Designing a minibinder against SdhE

The target was SdhE from Alphaproteobacteria, a small factor that helps attach FAD to succinate dehydrogenase. Its binding site was a mostly helical surface with adjoining loops, and the binder was a helical protein of 90 residues.

Target sequence: MDDLAIRRKRLLYQSRHRGTQEGDLVLGGFASAHLDRLDGEELDQFEALVGQTDADLMDWISGRATVPDGLGGKVFDLLVKFKNILIEH

Starting binder sequence: SKEERKLLKKIKKELEKALKLDFSDKKIRKKTQKKVSKLIDDLGDIAEENEEYLKIYYYLALLDMLLENYPDFAKKTIKKIIKKIEKVLN

The predicted pose of the binder on its target:
Amino acid sequence: MDDLAIRRKRLLYQSRHRGTQEGDLVLGGFASAHLDRLDGEELDQFEALVGQTDADLMDWISGRATVPDGLGGKVFDLLVKFKNILIEH
Amino acid sequence: SKEERKLLKKIKKELEKALKLDFSDKKIRKKTQKKVSKLIDDLGDIAEENEEYLKIYYYLALLDMLLENYPDFAKKTIKKIIKKIEKVLN
């Protein structure tokens, strides 16, 4: 198993084991949809988000707080889109 | 397109089979996850073509996670996916 595959497997696990149901649904679901298709820079962006608390992530995704400059970008925007599609079912 | 409709019918058929399974059994959940993961890969190639395909794709991805961590929610989600596919095919 190569290093990239090991990294994706770790991130998938971390995304699905957040400690909150909402975190598991949003981050775990997003990882299931996107993780295998993220390139190295996008994986860096995702890993940075995975390292944040669920409380902070949900505040940023909902727009209650402004996402820090270092955490915003393409992957964060995709995560917001994923959450919004699940709500608007 | 005709190929896209065929794929959606395949997904619906597999999900209808999954509705009949007992997700309290871990081996059944794991086997179902492998099938769902393959369906995610198949649909992923066309998911960006329109918003309805993207919705189906995202709910399949959620289902994969639910089968692992929240199996009691899985059948409700499967029913939602089937309804979304039926709406597109109608």

In the starting model, the binder's third helix lay across two stretches of the target, Arg16 to Arg37 and Lys81 to His89. All structures here were computed, and every verdict on binding was a prediction from the modeled interface rather than a measurement. Each step applied a set of binder mutations to the baseline, the best design up to that point.

Step 1 combined Tyr59→Leu, Asp64→Lys and Lys84→Arg. Tyr59 had rested against target Leu86 and His89, Asp64 had formed a salt bridge with target Arg16, and Lys84 had grazed His89. The variant was predicted to bind far more weakly. Leu59 kept only Leu86, while Arg84 settled against His89. Lys64 put a positive charge beside Arg16, and trading attraction for repulsion was probably costly.

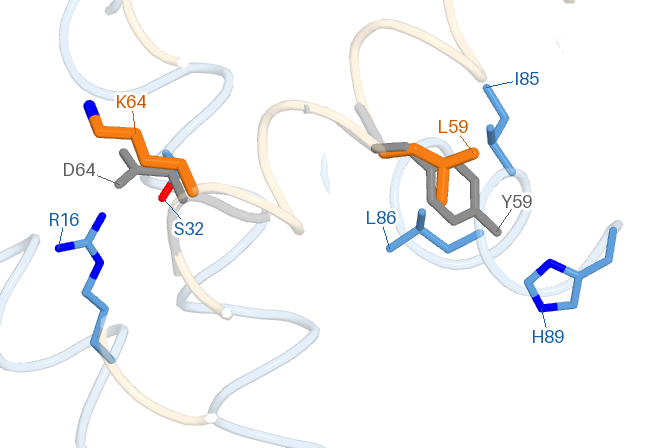
Tyr59→Leu and Asp64→Lys near target Arg16, Leu86 and His89, with old side chains in gray, new ones in orange and target residues in blue. The close-ups each come from a single predicted structure, whose polar contacts are dashed; the description keeps to bonds found in a majority of the models.

Step 2 tested Ala61→Ser, Leu62→Ile and Tyr70→Trp. On the target, Ala61 had touched Ser32 and Ala33, Leu62 had touched Leu25 and Leu86, and Tyr70 had lain against Gln21 and Asp24, hydrogen-bonding to the latter. The calculation disfavored the set. Ser61 added a backbone hydrogen bond with Ser32, and Ile62 reached target Phe82. Trp70 kept the bond to Asp24 but no longer packed there, and binder Tyr59 left target His89. These losses may have outweighed the gains.

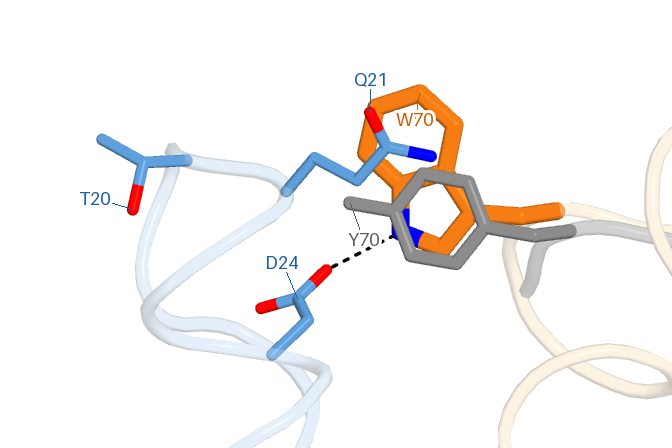
Tyr70→Trp beside target Thr20, Gln21 and Asp24.

Step 3 introduced Tyr58→Trp, Glu68→Asp and Lys80→Asn. Tyr58 had nestled among target Ala33, His34, Phe82 and Ile85, with a hydrogen bond to His34. Glu68 had paired with target Arg16, and Lys80 had touched target His89. Binding was predicted to be severely impaired. Trp58 retained the hydrogen bond but exchanged Ala33 for target Lys81. The shorter Asp68 and Asn80 largely lost their partners, so insufficient reach was a plausible contributor.

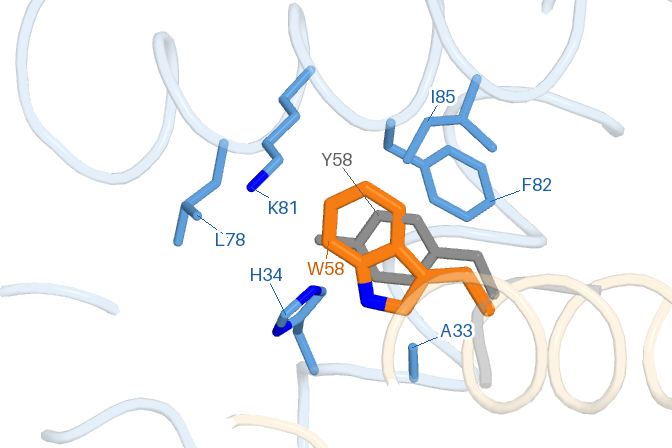
Tyr58→Trp among target Ala33, His34, Lys81, Phe82 and Ile85.

In step 4, Ile40→Tyr, Tyr59→Asp and Glu68→Arg replaced, respectively, a faint contact with target Ser32, packing against target Leu86 and His89, and a salt bridge to target Arg16. Weaker binding was predicted. Tyr40 leaned on Ser32, and Asp59 hydrogen-bonded to His89 but left Leu86. Arg68 brought a like charge near Arg16, a possible penalty alongside the lost hydrophobic contact.

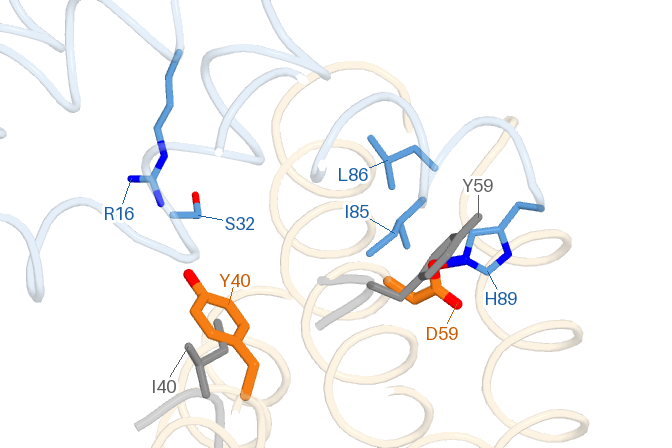
Tyr59→Asp and Ile40→Tyr with target Arg16, Ser32, Leu86 and His89.

Step 5 paired Tyr58→Asn with Asp64→Ile, changing the ring bonded to target His34 and the acid paired with target Arg16. The calculation strongly disfavored the pair, and no reliable binding arrangement emerged. Asparagine could hardly have filled the space of a ring, and isoleucine could not form a salt bridge, so either might have been responsible.

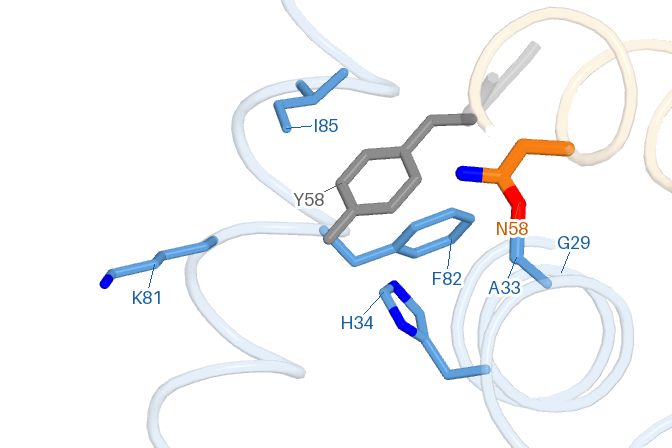
Tyr58→Asn near target Ala33, His34, Phe82 and Ile85.

Step 6 made the mutations Asp41→Gln, Asp45→Glu and Asn69→Trp. Asp41 had sat near the like charge of target Asp36 and made a backbone hydrogen bond with target Arg37. Asp45 had formed a salt bridge with Arg37, and Asn69 had bonded to the backbone of target Arg16. Predicted binding was essentially unchanged, and the baseline stayed. Gln41 and Glu45 only brushed Arg37, while Trp69 kept its backbone bond and added packing on target His17 and Asp24. Gains and losses may have canceled.

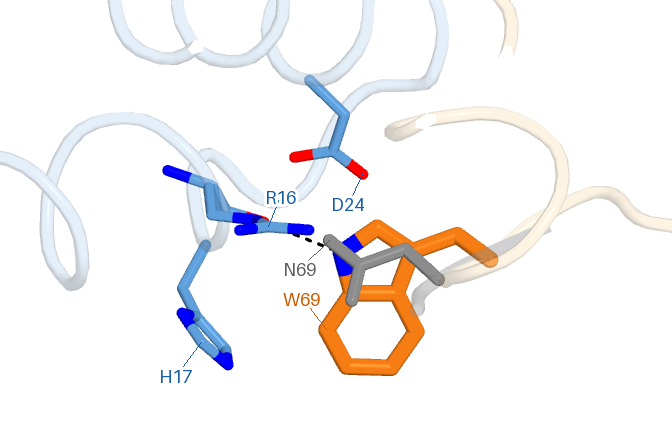
Asn69→Trp beside target Arg16, His17 and Asp24.

Step 7 brought together Asp45→Gln and Tyr58→Phe, at the residues that had bonded to target Arg37 and His34. This design was predicted to bind much more weakly. Gln45 made no lasting contact. Phe58 preserved the ring's packing but lacked the hydroxyl needed to bond to His34. Since the Arg37 salt bridge had vanished in step 6 without a net penalty, the hydroxyl was the likelier cause.

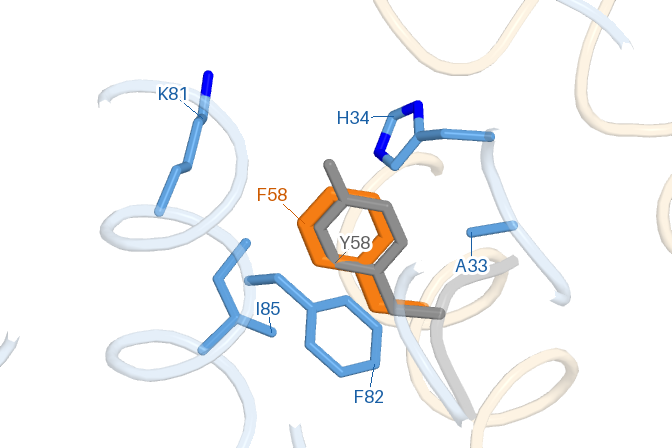
Tyr58→Phe among target Ala33, His34, Lys81, Phe82 and Ile85.

Step 8 tried Asp45→Glu, Ala61→Gln and Asp64→Asn. The two aspartates had paired with target Arg37 and Arg16, and Ala61 had sat against target Ser32 and Ala33. The mutations were predicted to impair binding greatly, and the binder could not be placed with confidence. Glutamine may have been too long for the space at position 61, while Asn64 gave up the charge complementing Arg16.

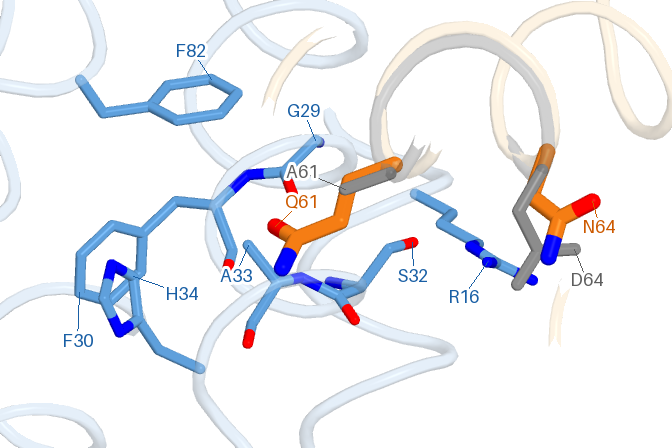
Ala61→Gln and Asp64→Asn, laid onto the earlier design's pose, near target Arg16, Gly29, Ser32 and Ala33.

Step 9 combined Ala61→Ile, facing target Ser32 and Ala33, with Phe73→Leu, where the ring had touched target Gln21. The calculation disfavored this by a wide margin. Leu73 lost Gln21, and Ile61 extended to target Gly29. Elsewhere, binder Asp45 lost its salt bridge and binder Tyr57 its hydrogen bond to the Ala33 backbone, suggesting that the branched isoleucine had wedged the helices apart.

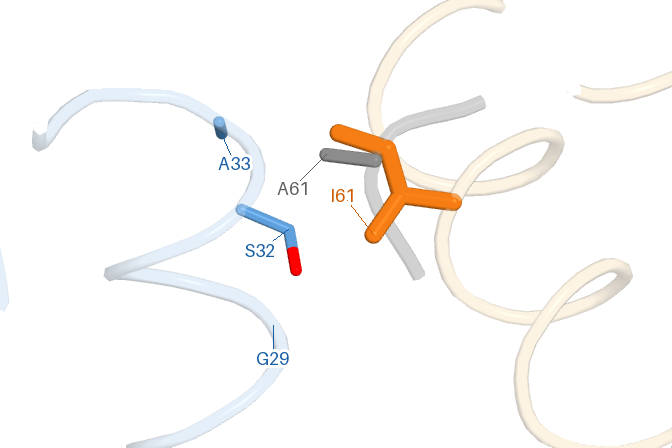
Ala61→Ile against target Gly29, Ser32 and Ala33.

Step 10 joined Gln33→Phe to Tyr58→Phe. Binder Gln33 had only skimmed target Arg16, whereas Tyr58 had packed against and bonded to target His34. Far weaker binding was predicted. Phe33 remained peripheral, and Phe58 kept the packing without the hydrogen bond. Together with step 7, this pointed to the tyrosine hydroxyl, although Tyr58→Phe was never tested alone.

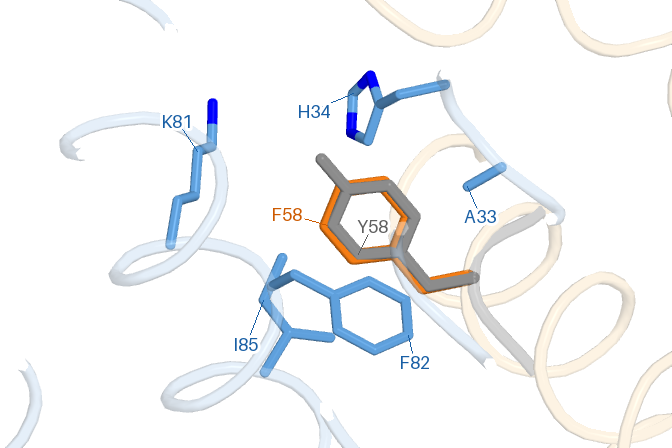
Tyr58→Phe with target Ala33, His34, Phe82 and Ile85.

Step 11 introduced Lys10→Glu, Tyr59→His and Phe73→Leu. Lys10 had made no steady target contact, Tyr59 had covered target Leu86 and His89, and Phe73 had touched target Gln21. The variant was predicted to bind more tightly and became the baseline, carrying all three mutations forward. Glu10 stayed clear of the target, His59 kept Leu86 alone, and Leu73 barely reached Gln21, so these contacts did not explain the gain. A slight resettling may have helped, since binder Asp64 gained a hydrogen bond to target Ser32 and binder Leu66 met target Leu25, although both contacts had also appeared in disfavored designs.

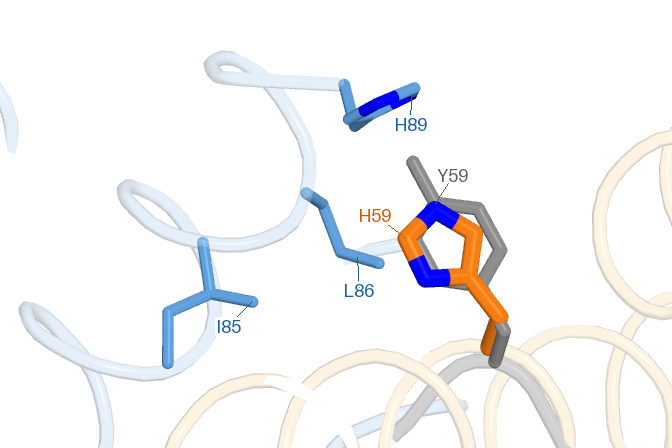
Tyr59→His beside target Ile85, Leu86 and His89.

Step 12 tested His59→Leu, Leu62→Tyr and Tyr70→Asp. On the target, His59 had touched Leu86, Leu62 had spanned Leu25 and Leu86, and Tyr70 had hydrogen-bonded to Asp24. The set was heavily disfavored by the calculation, which found no convincing pose. Tyr62 may have crowded the hydrophobic patch, and Asp70 would have faced another negative charge at Asp24.

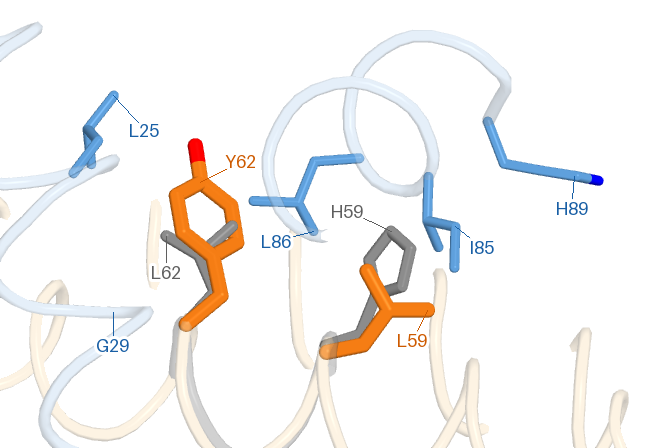
Leu62→Tyr and His59→Leu, laid onto the earlier design's pose, near target Leu25, Ile85 and Leu86.

Step 13 applied His59→Glu, Ala61→Gly and Leu66→Tyr. The original residues had packed, in that order, against target Leu86, the Ser32 and Ala33 pair, and Leu25. Predicted binding was much weaker. All three replacements touched the target only lightly. Setting a charged glutamate and a larger, more polar tyrosine opposite leucines probably loosened the hydrophobic packing.

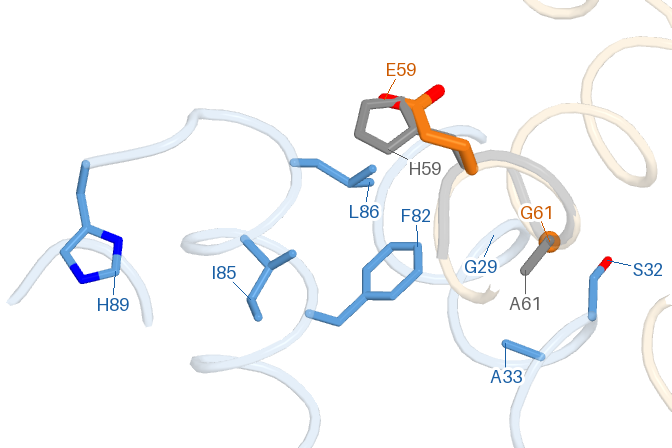
Ala61→Gly and His59→Glu with target Gly29, Ser32, Ala33 and Leu86.

In step 14, the mutations were Tyr57→Lys and His59→Lys. Tyr57 had packed on target Ala33 and bonded to its backbone, while His59 had rested on target Leu86. The pair was predicted to impair binding. Lys57 hardly touched Ala33, and Lys59 moved from Leu86 to target His89. Flexible, charged chains seemed poor substitutes for rings on these nonpolar spots.

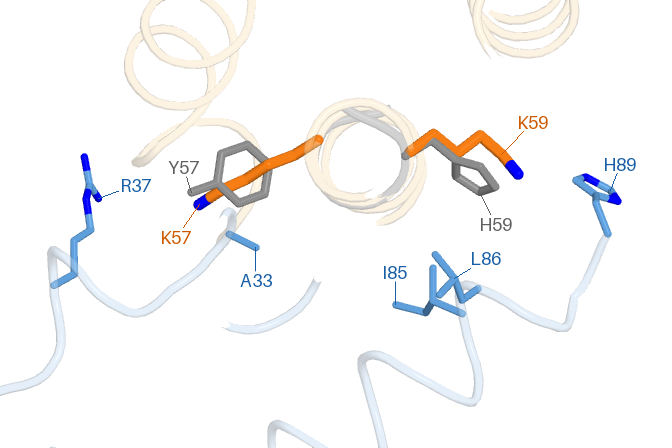
His59→Lys and Tyr57→Lys near target Ala33, Arg37, Leu86 and His89.

Step 15 paired Ala61→Gly with Met65→Ala. Ala61 had touched target Ser32 and Ala33, and Met65 had stretched across target Arg16, Asp24, Leu25 and Gly28. The calculation favored the pair, and both mutations entered the baseline. Gly61 made only light contacts, and Ala65 touched just Gly28. However, binder Ile40, Tyr58 and Glu68 gained packing on target Ser32, Lys81 and His17, respectively. Target Gly28 and Gly29 had no side chains, so trimming the binder opposite them may have let the helices approach more closely. Gly61 had also been present in step 13, so any benefit from it evidently depended on its companions.

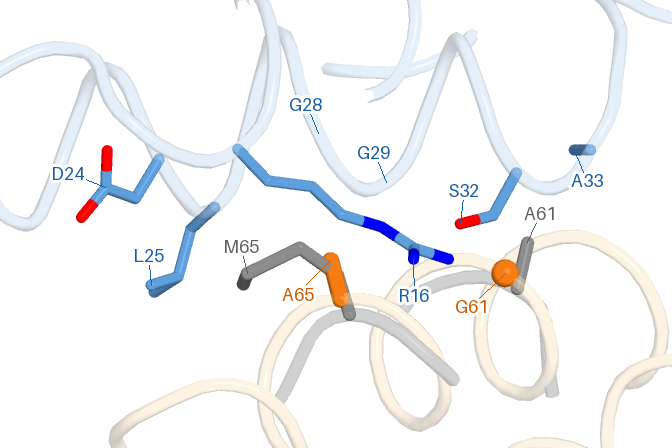
Met65→Ala and Ala61→Gly facing target Asp24, Leu25, Gly28, Gly29 and Ser32.

Step 16 tried His59→Arg, Asp64→Asn and Ala65→Val. His59 had contacted target Leu86, Asp64 had bonded to target Arg16 and Ser32, and Ala65 had sat on target Gly28. The design was predicted to bind more weakly. Arg59 traded Leu86 for a hydrogen bond to the backbone of target Glu88, and Asn64 lost both bonds. Val65 reached target Asp24 and Leu25, but the recent packing gains of binder Ile40 and Tyr58 disappeared, perhaps because added bulk undid the close fit.

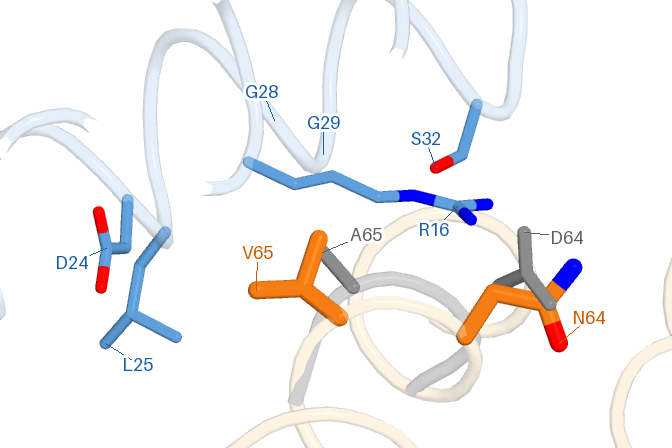
Ala65→Val and Asp64→Asn near target Arg16, Leu25, Gly28 and Ser32.

Step 17 combined Ile40→Leu and Leu66→Phe, at residues touching target Ser32 and Leu25, respectively. These mutations were disfavored by the calculation. Both replacements kept their partners, but binder Tyr70 lost Leu25 and binder Tyr58 lost target Lys81. The larger Phe66 may have displaced neighboring side chains.

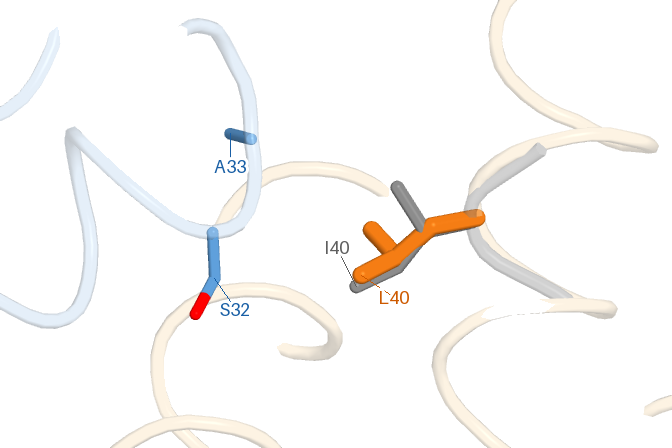
Ile40→Leu beside target Ser32 and Ala33.

Step 18 introduced Tyr57→Trp, His59→Leu and Leu66→Phe, where the baseline had contacted target Ala33, Leu86 and Leu25. Binding was predicted to weaken. Trp57 spread onto target His34 and Arg37 but lost the hydrogen bond to the Ala33 backbone, while Leu59 and Phe66 kept their partners. Binder Tyr58 and Tyr70 lost the same contacts as in step 17, casting suspicion on the shared Phe66.

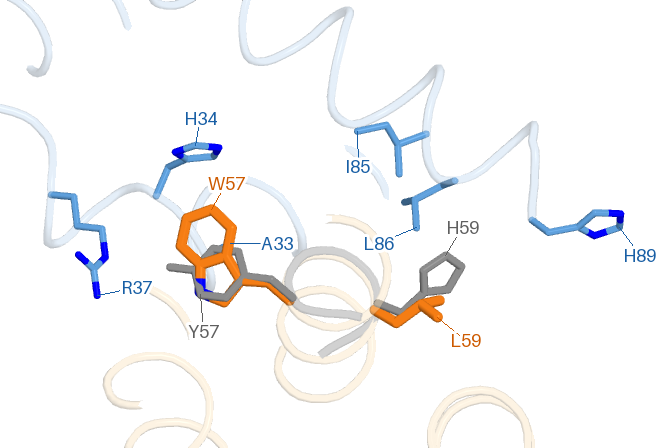
Tyr57→Trp and His59→Leu with target Ala33, His34, Arg37 and Leu86.

Step 19 tested Asp45→Gln, Tyr58→Glu and Gly61→Asn. Asp45 had paired with target Arg37, Tyr58 had sat between target His34 and Phe82, and Gly61 had skimmed target Gly29, Ser32 and Ala33. The set was predicted to impair binding severely and gave no dependable model of the complex. Glu58 would have put a charge in a largely nonpolar cleft, and Asn61 would have added bulk where there seemed to be little room.

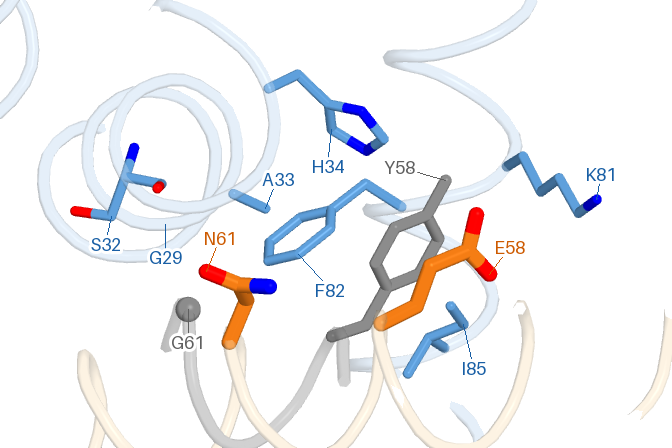
Tyr58→Glu and Gly61→Asn, laid onto the earlier design's pose, near target Gly29, Ala33, His34 and Phe82.

The best design overall came from step 15 and carried Lys10→Glu, Tyr59→His, Ala61→Gly, Met65→Ala and Phe73→Leu. Its interface was modeled with confidence, and it was predicted to bind more tightly than the starting design.

Final binder sequence: SKEERKLLKEIKKELEKALKLDFSDKKIRKKTQKKVSKLIDDLGDIAEENEEYLKIYYHLGLLDALLENYPDLAKKTIKKIIKKIEKVLN

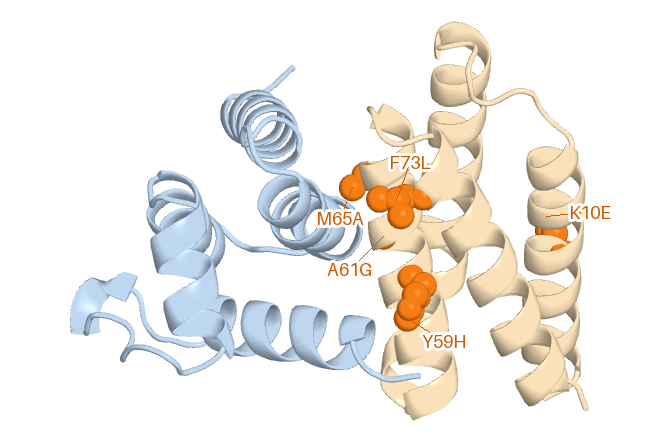
The whole final complex, with the target in pale blue, the binder in pale orange and the side chains that differ from the start as orange spheres.

Because mutations always came in groups, the lessons for single positions remained inferences. The predictions favored a tyrosine at binder position 58, packed among target Ala33, His34, Phe82 and Ile85 and hydrogen-bonded to His34. Every design that replaced it was strongly disfavored. They also favored keeping Asp64 opposite target Arg16 and Ser32, Glu68 near target Arg16 and His17, and Tyr57 and Tyr70 bonded to the target's Ala33 backbone and Asp24 side chain, respectively. Binder leucines at 62 and 66 suited the hydrophobic patch around target Leu25, and His59 rested on target Leu86 in the best design. Opposite target Gly28 to Ala33, the preferred combination was very small, with Gly61 and Ala65.

The calculation disfavored designs with anything larger than alanine at binder position 61, aromatic rings at 62 or 66, charged residues at 59, or positive charges facing target Arg16. Overall, it favored a helix with small side chains against the target's glycines, flanked by leucines, hydrogen-bonding tyrosines and an acid to meet Arg16.